# Editing an antibody against ThiS

The target is the thiamine biosynthesis protein ThiS from a Gammaproteobacteria bacterium.

Target sequence (residues cited without a prefix): MQISVNGEEMEVSPGFTIGKLLNLLELTPERLAVEKNGMVISRKLLTKTTLEEGDKLEIVKAIGGG

Starting antibody Fv (heavy chain H:, light chain L:, each numbered sequentially): VH: QVQLQESGPGLVKPSETLSLTCTVSGGSITSGIHYWGWIRQPPGKGLEWIGSILYLGNTYYNPSLKSRVTISVDTSKNQFSLKMNSMTAADTAVYYCARLRIAKVLGEDKPRAKYMDYWGQGTLVTVSS VL: QSALTQPPSVSGAPGQRVAISCTGSSANIGEDNFVHWYQQLPRTAPKLLIYGNSKRPSGVPDRFSGSQSGTSASLVITGLQPEDEADYFCQSTDISIGANVFGTGTKVTVL

Computed backbone of the complex, before any changes:
């Protein structure tokens, strides 16, 4: 299925959570902030939030660590 | 806009080590899901990927070069670097740094399709005695 | 040891259509692999032209198009312009060796 990450299209497997995607990209969730479709997703919810076709993710460095 | 600039010596003696640095401006190397890579091009020839690094230190190397290549990152200087040992005349090339993005993630056993969306201007490295 | 094969050169007159093939194997072009294309103008660095088989980054004219079928990919330039005279490289990820691999390169000459 197709999603957008930081303005670039990316194909991912159906059923992926945000947490699974970050893990496969070798990104450390403690150091990042994630918005899905304009809504901030808390670090605790990343492993529970399923990606859907056309989702727009913004991944940035978290200020103040995490 | 992200910009990349290579720096380092233009001349290296045979058997010595090449050391190049890429300085990133207009953005942080810790931002997003970008990999930072090195590609080379012998004069009048094609392109060869050398390797890449994620800012957290994970490295990925071309197997044909892996035994003599080290890529590192310095997040405090917004830079990443290439060292290549045992240089020979065959290593004479223009060396580019680049930002890599992932177009596709399917699973652990599937390839991650990476492409280079920004390139440095290149620096010629000549290996000569 | 290039994993992706391209014709060394193609040519066309202004306004014509040219196509550049990129031939690989199931390890580097197939259902799970994407092909990307780069334009290298004379004396310049390569520039991303097509990614993900067929997607154009912002600023790339729609006369450039890409496609993939089987173990081959194609870049097509329609309405050929003098400024399209350049070297063109395909690129993919080869799962058998764990490396990003480039095609052998194609020089496009505008007649």
């Amino acid at each position: 299925m197709q999603i957008s990450v930081n303005g670039e299209e990316m194909e991912v497997s159906p059923g992926f959570t945000i947490g699974k995607l970050l893990n496969l990209l070798e990104l450390t969730p403690e150091r990042l902030a994630v918005e899905k479709n304009g809504m901030v997703i808390s670090r605790k919810l990343l492993t529970k939030t399923t990606l859907e076709e056309g989702d727009k993710l913004e991944i940035v460095k978290a200020i103040g660590g995490g | 806009q992200v910009q990349l600039q290579e720096s380092g010596p233009g001349l290296v003696k045979p058997s010595e080590t090449l050391s190049l640095t890429c300085t990133v401006s207009g953005g942080s190397i810790t931002s997003g899901i970008h990999y930072w890579g090195w590609i080379r091009q012998p004069p009048g020839k094609g392109l060869e990927w050398i390797g890449s690094i994620l800012y957290l230190g994970n490295t990925y190397y071309n197997p044909s070069l892996k035994s003599r290549v080290t890529i590192s990152v310095d997040t405090s200087k917004n830079q990443f670097s290439l060292k290549m040992n045992s240089m020979t005349a065959a290593d004479t090339a223009v060396y580019y740094c680049a930002r890599l993005r992932i177009a596709k993630v399917l699973g652990e056993d599937k390839p991650r399709a990476k492409y280079m969306d920004y390139w440095g201007q290149g620096t010629l490295v000549t290996v000569s005695s | 040891q290039s994993a992706l094969t391209q014709p060394p050169s193609v040519s066309g007159a202004p306004g014509q259509r040219v196509a550049i093939s990129c031939t690989g194997s199931s390890a580097n072009i197939g259902e799970d692999n994407f092909v990307h294309w780069y334009q290298q103008l004379p004396r310049t660095a390569p520039k991303l032209l097509i990614y993900g088989n067929s997607k154009r980054p912002s600023g790339v004219p729609d006369r450039f198009s890409g496609s993939q079928s089987g173990t081959s990919a194609s870049l097509v330039i329609t309405g050929l312009q003098p400024e399209d005279e350049a070297d063109y490289f395909c690129q993919s990820t080869d799962i058998s060796i764990g490396a990003n691999v480039f095609g052998t390169g194609t020089k496009v000459t505008v007649l």

All structures and outcomes here are computed predictions, unverified by measurement.

## H:Asn58→Ser

H:Asn58, in CDR-H2, only brushes the target's Glu26. Is serine predicted to weaken binding?

No, binding looks unaffected. Serine makes no lasting contact, and H:Tyr35 loses its hydrogen bond to the Leu25 backbone while H:Lys104 gains a salt bridge with Glu11. The asparagine probably contributes little, and the starting design remains the running best.

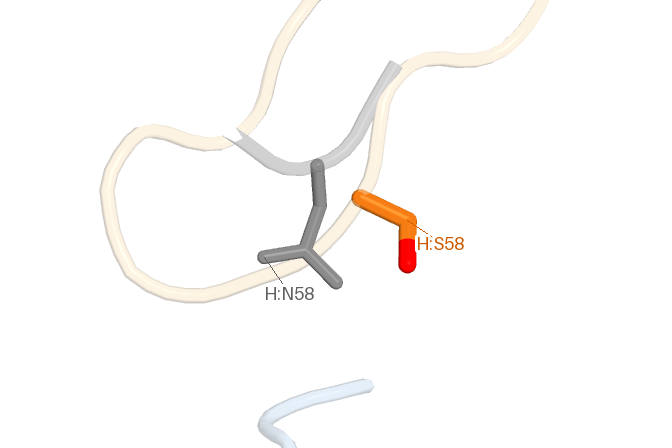
H:Asn58→Ser, overlaid on the new pose, with the old side chain gray, the new one orange, and no target residue (otherwise blue) near enough to draw. Here and below, any dashes link polar atoms that lie close in one sampled model; the text follows the consensus of the predictions, so the two can differ.

## H:Leu106→Pro

H:Leu106, in CDR-H3, grazes Glu11, Val12, Ser13 and Phe16. Is predicted binding better with proline, or not?

Not better; about the same. The antibody repositions, proline has no steady partner, and H:Lys104 hydrogen-bonds to Ser13. Leucine's light contacts seem dispensable.

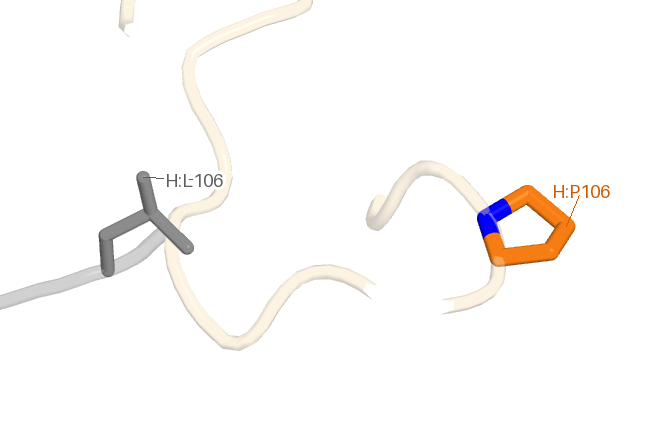
H:Leu106→Pro, overlaid on the new pose, with no target residue in drawing range.

## H:Asn58→Tyr

Tyrosine replaces the asparagine at the fringe of Glu26. If you were ordering this variant, would you expect better or worse binding than the running best?

Neither; the prediction is about level. Tyrosine rests against Leu27 and hydrogen-bonds to the Thr28 backbone, while H:Tyr60 switches from Glu26's side chain to its backbone. Extra contacts need not bring a gain.

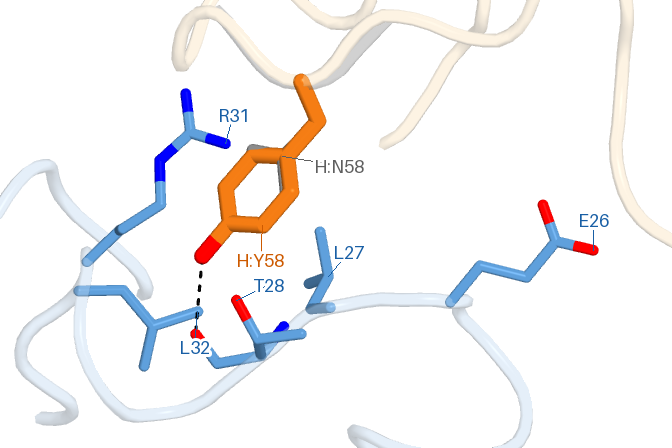
H:Asn58→Tyr, overlaid on the new pose, beside Glu26, Leu27 and Thr28.

## H:Leu56→Arg

H:Leu56, in CDR-H2, lightly touches Leu27. Does arginine weaken predicted binding?

Yes, it does. The variant has no reliable placement, so contacts cannot explain the loss. A long, charged side chain may be unwelcome beside a hydrophobic target residue.

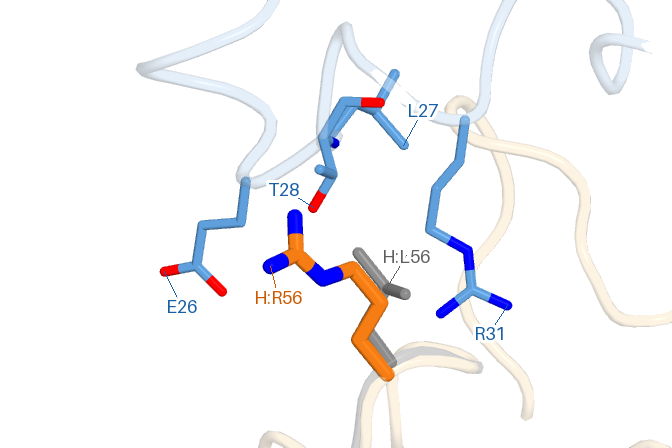
H:Leu56→Arg, laid onto the earlier pose, near Glu26, Leu27, Thr28 and the target's Arg31.

## H:Tyr60→Leu and H:Lys104→Leu

H:Tyr60, in CDR-H2, lies against Glu26 and hydrogen-bonds to it; H:Lys104, in CDR-H3, skims Met10 and Glu11. Is modelled binding better with both as leucine, or not?

Not better; essentially unchanged. In an altered pose, H:Leu60 scarcely reaches Glu26, while H:Leu104 settles against Met10. The H:Gly107 backbone bonds to Ser13, and H:Asp109 forms a salt bridge with Lys20. Gains may offset losses, but the edits cannot be judged separately.

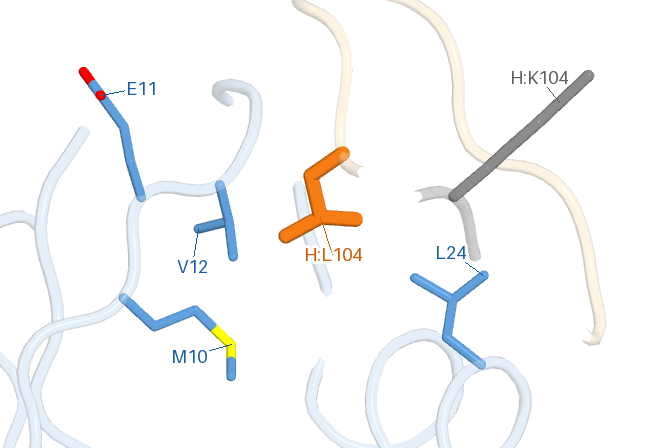
H:Lys104→Leu, overlaid on the new pose, with Met10, Glu11, Val12 and Leu24.

## H:Leu106→Ser

Small, polar serine replaces the leucine that grazes Glu11 through Ser13 and Phe16. Before ordering, should you expect better or worse binding?

Neither; it is predicted to be similar, though its placement is uncertain. As with proline, losing leucine seems to cost little.

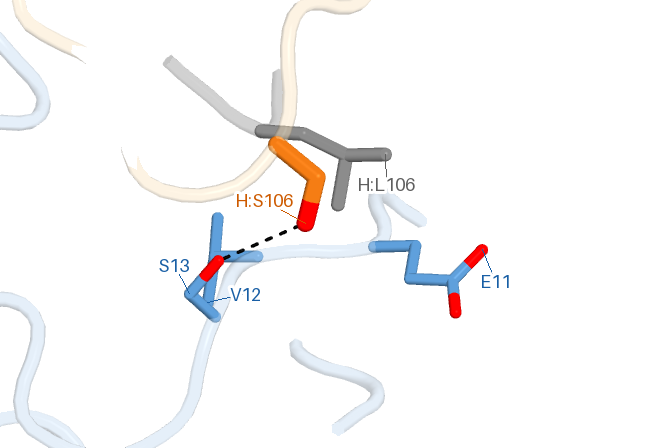
H:Leu106→Ser beside Glu11, Val12 and Ser13.

## H:Ser31→Arg and H:Asn58→Ser

H:Ser31, in CDR-H1, has no lasting target contact, and H:Asn58 brushes Glu26. Does this pair weaken predicted binding?

No, it strengthens it, and both edits enter the running best. H:Arg31 forms a salt bridge with Glu58 and a hydrogen bond from its backbone to Asn6; H:Ser58 merely skims Glu26 and Thr28. The antibody resettles, bringing H:Tyr55 against Lys61 and H:Leu56 against Ile59, while the H:Tyr35 bond to Leu25 and the H:Tyr60 bond to Glu26 disappear. Since H:Asn58→Ser alone was neutral, arginine is the likelier driver, though the two may cooperate.

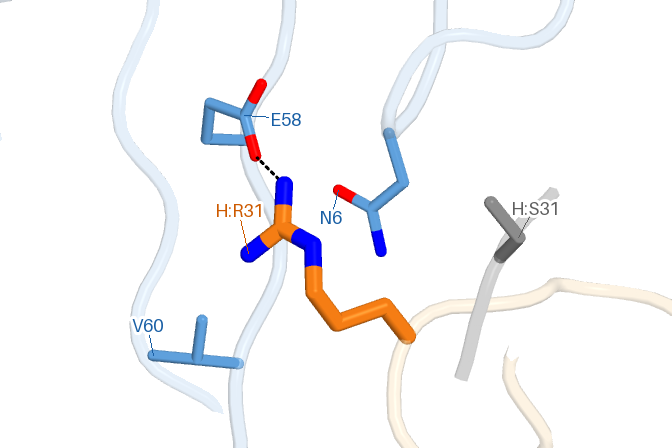
H:Ser31→Arg, overlaid on the new pose, with Asn6, Glu58 and Val60.

## H:Gly57→Leu

H:Gly57, in CDR-H2, sits in light contact with Glu26, Leu27 and Thr28. Is computed binding better with leucine, or not?

It is worse. Leucine does reach Ile59 and Val60, and new hydrogen bonds form elsewhere, but H:Arg31 loses its bond to Asn6 and H:Tyr35 trades Glu26 for the Leu25 backbone. The loop may need glycine's small size or backbone freedom.

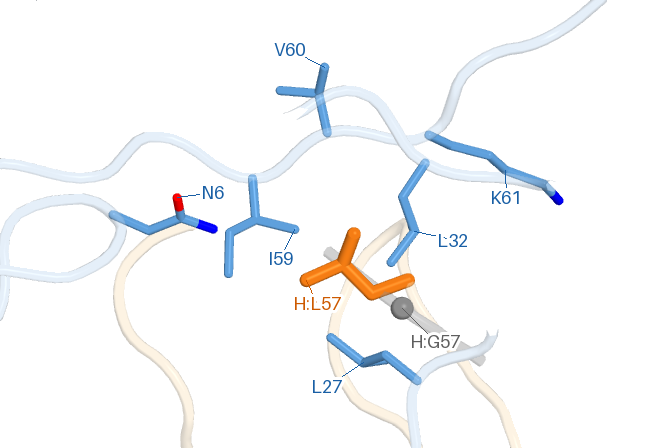
H:Gly57→Leu, overlaid on the new pose, with Leu27, Leu32, Ile59 and Val60.

## H:Ile33→Asn

H:Ile33, in CDR-H1, nestles against Val5. Would an order for the asparagine variant be expected to yield a better or worse binder?

Much worse; predicted binding drops sharply, and no dependable pose emerges. Asparagine is similar in size but polar, so the likely problem is the loss of a hydrophobic anchor.

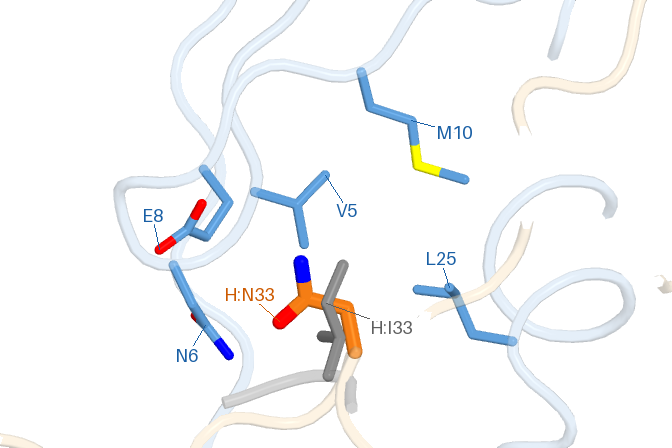
H:Ile33→Asn among Val5, Asn6, Glu8, Met10 and Leu25.

## H:Leu106→Asn

In the running best, H:Leu106 just grazes Ser13. Does asparagine weaken modelled binding?

No, binding looks unaffected. Asparagine skims Ser13 and Phe16. H:Arg31 exchanges Asn6 and Glu58 for a hydrogen bond to the Gly7 backbone, H:Gly32 bonds backbone to backbone with Asn6, and H:His34 bonds to Glu8. The Glu58 salt bridge therefore seems replaceable.

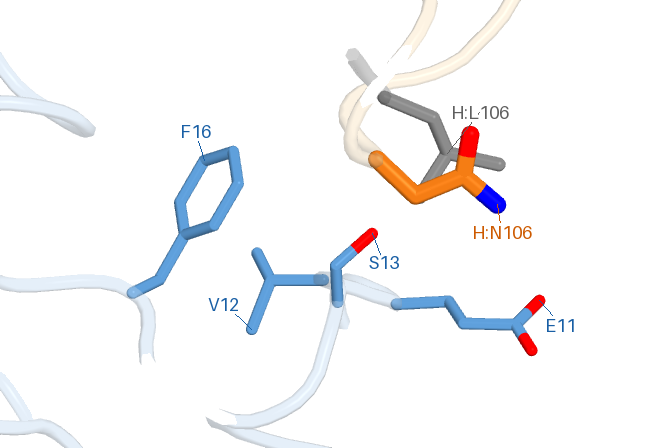
H:Leu106→Asn near Glu11, Val12, Ser13 and Phe16.

## H:Lys114→Leu

H:Lys114, in CDR-H3, forms a salt bridge with Glu26. Is predicted binding better with leucine, or not?

No, it is worse, and the variant cannot be placed with confidence. Leucine cannot pair with a carboxylate, so Glu26 probably misses its positive partner.

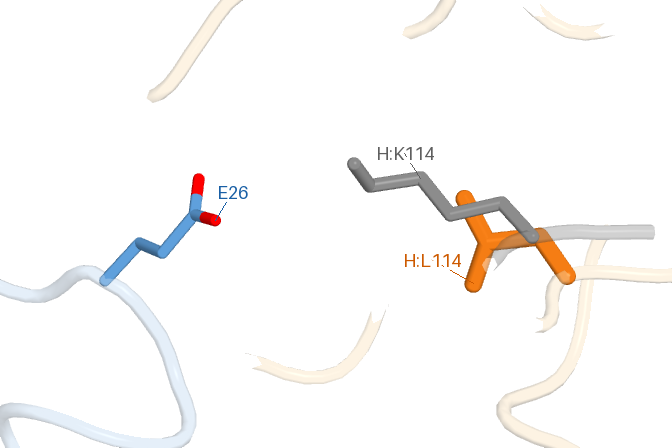
H:Lys114→Leu beside Glu26.

## H:Tyr35→Phe

H:Tyr35, in CDR-H1, hydrogen-bonds to Glu26; phenylalanine lacks its hydroxyl. If you order this one, should you expect better or worse binding?

Neither; the prediction hardly moves. The ring lies against Glu26, and the hydrogen bonds of H:Arg31, H:Gly32 and H:His34 rearrange as they did with H:Asn106. The hydroxyl appears optional.

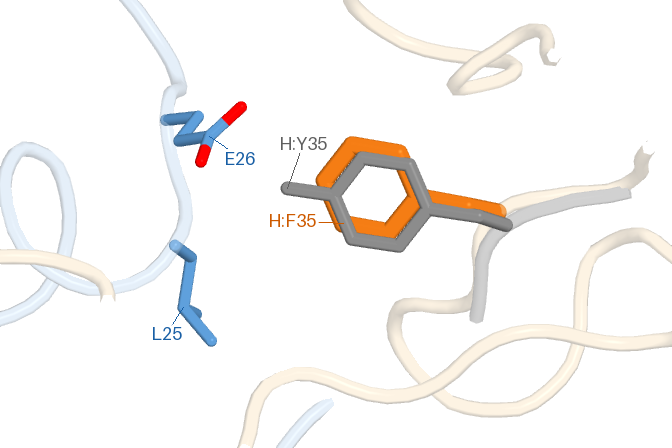
H:Tyr35→Phe beside Leu25 and Glu26.

## H:Gly57→Val

Valine replaces the glycine bordering Glu26, Leu27 and Thr28. Does it weaken predicted binding?

Yes, severely, and no trustworthy pose is found. Valine branches right beside the backbone, which may crowd or strain this loop even more than leucine does.

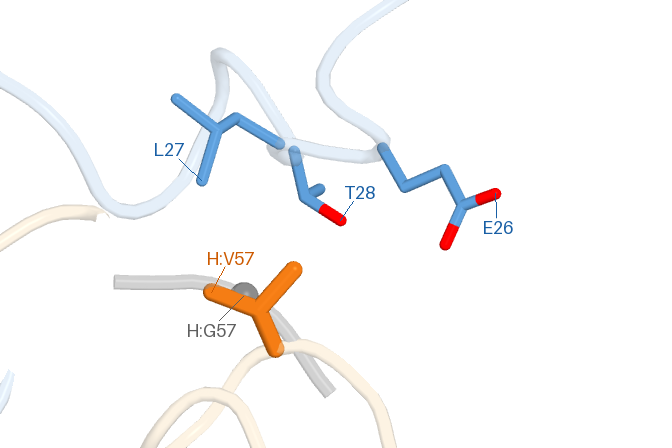
H:Gly57→Val near Glu26, Leu27 and Thr28.

## H:Leu106→Pro, with H:Arg31 and H:Ser58 present

Proline again replaces H:Leu106, which here grazes only Ser13. Is computed binding better, or not?

Better, yes, and proline joins the running best. It only brushes Glu11, but H:Ile33 gains contact with Leu27. H:Arg31 leaves Asn6 and Glu58 for the Gly7 backbone, H:Gly32 bonds to Asn6, and H:His34 loses its close fit against Glu8.

Similar CDR-H1 changes accompanied neutral edits, so they hardly explain the gain. Proline may stiffen CDR-H3 in a shape suited to this pose. It was neutral in the starting design, so an edit's value can depend on its background.

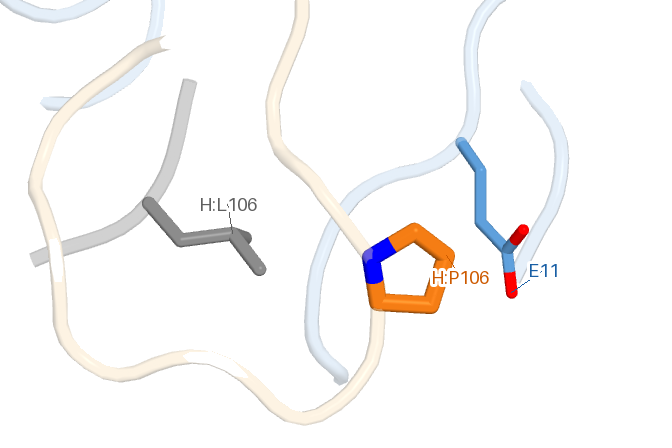
H:Leu106→Pro, overlaid on the new pose, beside Glu11.

## H:Arg31→Ser

H:Arg31 now hydrogen-bonds to the Gly7 backbone. Would you expect better or worse binding if you ordered the return to serine?

Worse; predicted binding drops. Serine only skims Asn6, and H:Tyr35 leaning against Glu26 does not compensate. This isolates a benefit of arginine, plausibly its long reach as a hydrogen-bond donor.

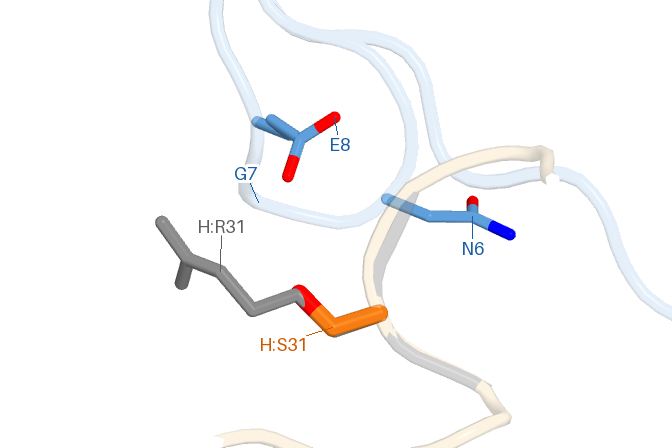
H:Arg31→Ser near Asn6, Gly7 and Glu8.

## H:Tyr35→Lys and H:Arg112→Ile

H:Tyr35 hydrogen-bonds to Glu26. H:Arg112, in CDR-H3, lies along Glu26, forms a salt bridge with it, and bonds to the backbones of Asn23 and Leu24. Do these edits weaken modelled binding?

Yes, greatly. H:Lys35 makes its own salt bridge with Glu26 and H:Ile112 meets Leu24, but arginine's polar network is gone. H:Ile33 also leaves Leu27, and H:Leu54 leaves Glu26. Either edit could be responsible; relocating the positive charge does not appear sufficient.

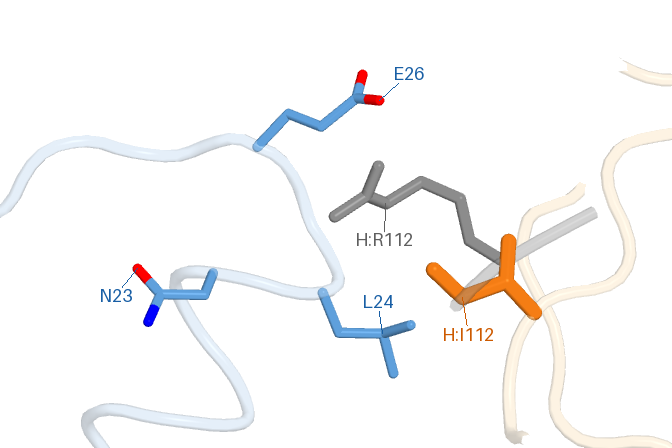
H:Arg112→Ile beside Asn23, Leu24 and Glu26.

## H:Lys104→Tyr

H:Lys104 rests against Leu24. Is predicted binding better with tyrosine, or not?

Better, yes, and the edit is kept. Tyrosine contacts both Met10 and Leu24 and hydrogen-bonds to the Glu11 backbone. H:Pro106 closes on Glu11, while H:Asp109 meets Lys20 and bonds backbone to backbone with Leu24.

An aromatic ring with a polar tip seems well matched to hydrophobic residues beside an accessible backbone. Leucine also reached Met10 without a net gain, though in another pose and with a second edit.

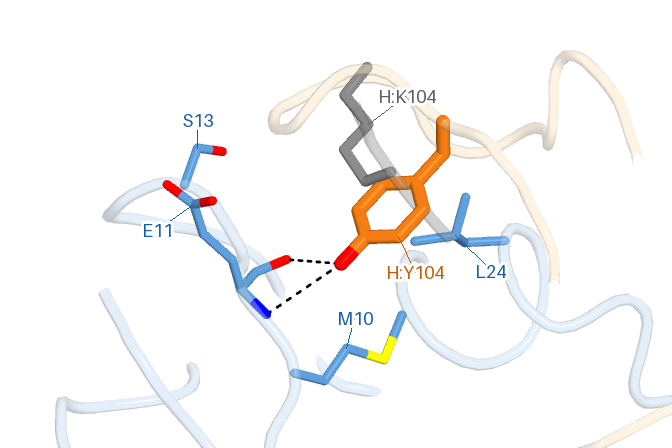
H:Lys104→Tyr with Met10, Glu11, Ser13 and Leu24.

## What ThiS wants from a binder

The overall best carries H:Ser31→Arg, H:Asn58→Ser, H:Lys104→Tyr and H:Leu106→Pro. It is predicted to bind far better than the starting design, with moderate confidence in its interface.

Final sequence: VH: QVQLQESGPGLVKPSETLSLTCTVSGGSITRGIHYWGWIRQPPGKGLEWIGSILYLGSTYYNPSLKSRVTISVDTSKNQFSLKMNSMTAADTAVYYCARLRIAYVPGEDKPRAKYMDYWGQGTLVTVSS VL: QSALTQPPSVSGAPGQRVAISCTGSSANIGEDNFVHWYQQLPRTAPKLLIYGNSKRPSGVPDRFSGSQSGTSASLVITGLQPEDEADYFCQSTDISIGANVFGTGTKVTVL

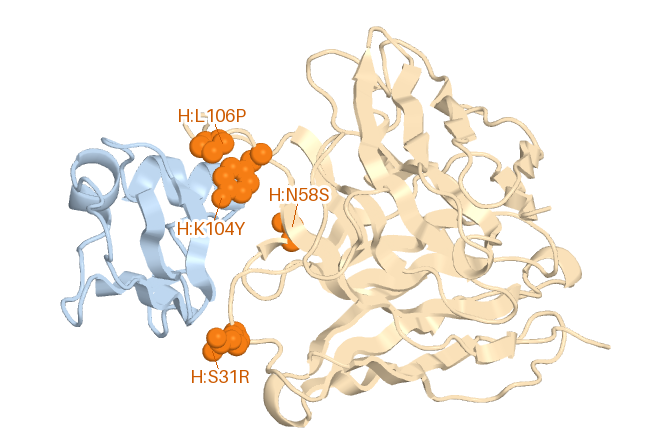
The final complex, with the target pale blue, the binder pale orange and the changed side chains as orange spheres.

The predictions favor a heavy-chain interface built on hydrophobic contacts: H:Ile33 against Val5 and Leu25, H:Leu56 against Leu32 and Ile59 through Lys61, and H:Tyr104 against Met10 and Leu24, with its hydrogen bond to Glu11. Around these they favor a long donor, H:Arg31, reaching the Gly7 backbone, and a positive H:Lys114 opposite Glu26. H:Arg99 and H:His34 also pair with Glu8, though neither was varied.

Loop shape seems to matter too, with glycine preferred at H:57 and, in this pose, proline at H:106. H:58 appears tolerant, and phenylalanine can serve at H:35.

The predictions argue against a polar replacement for H:Ile33, arginine at H:56, bulk at H:57, stripping the charge from H:114, and changing H:Tyr35 to lysine together with H:Arg112 to isoleucine.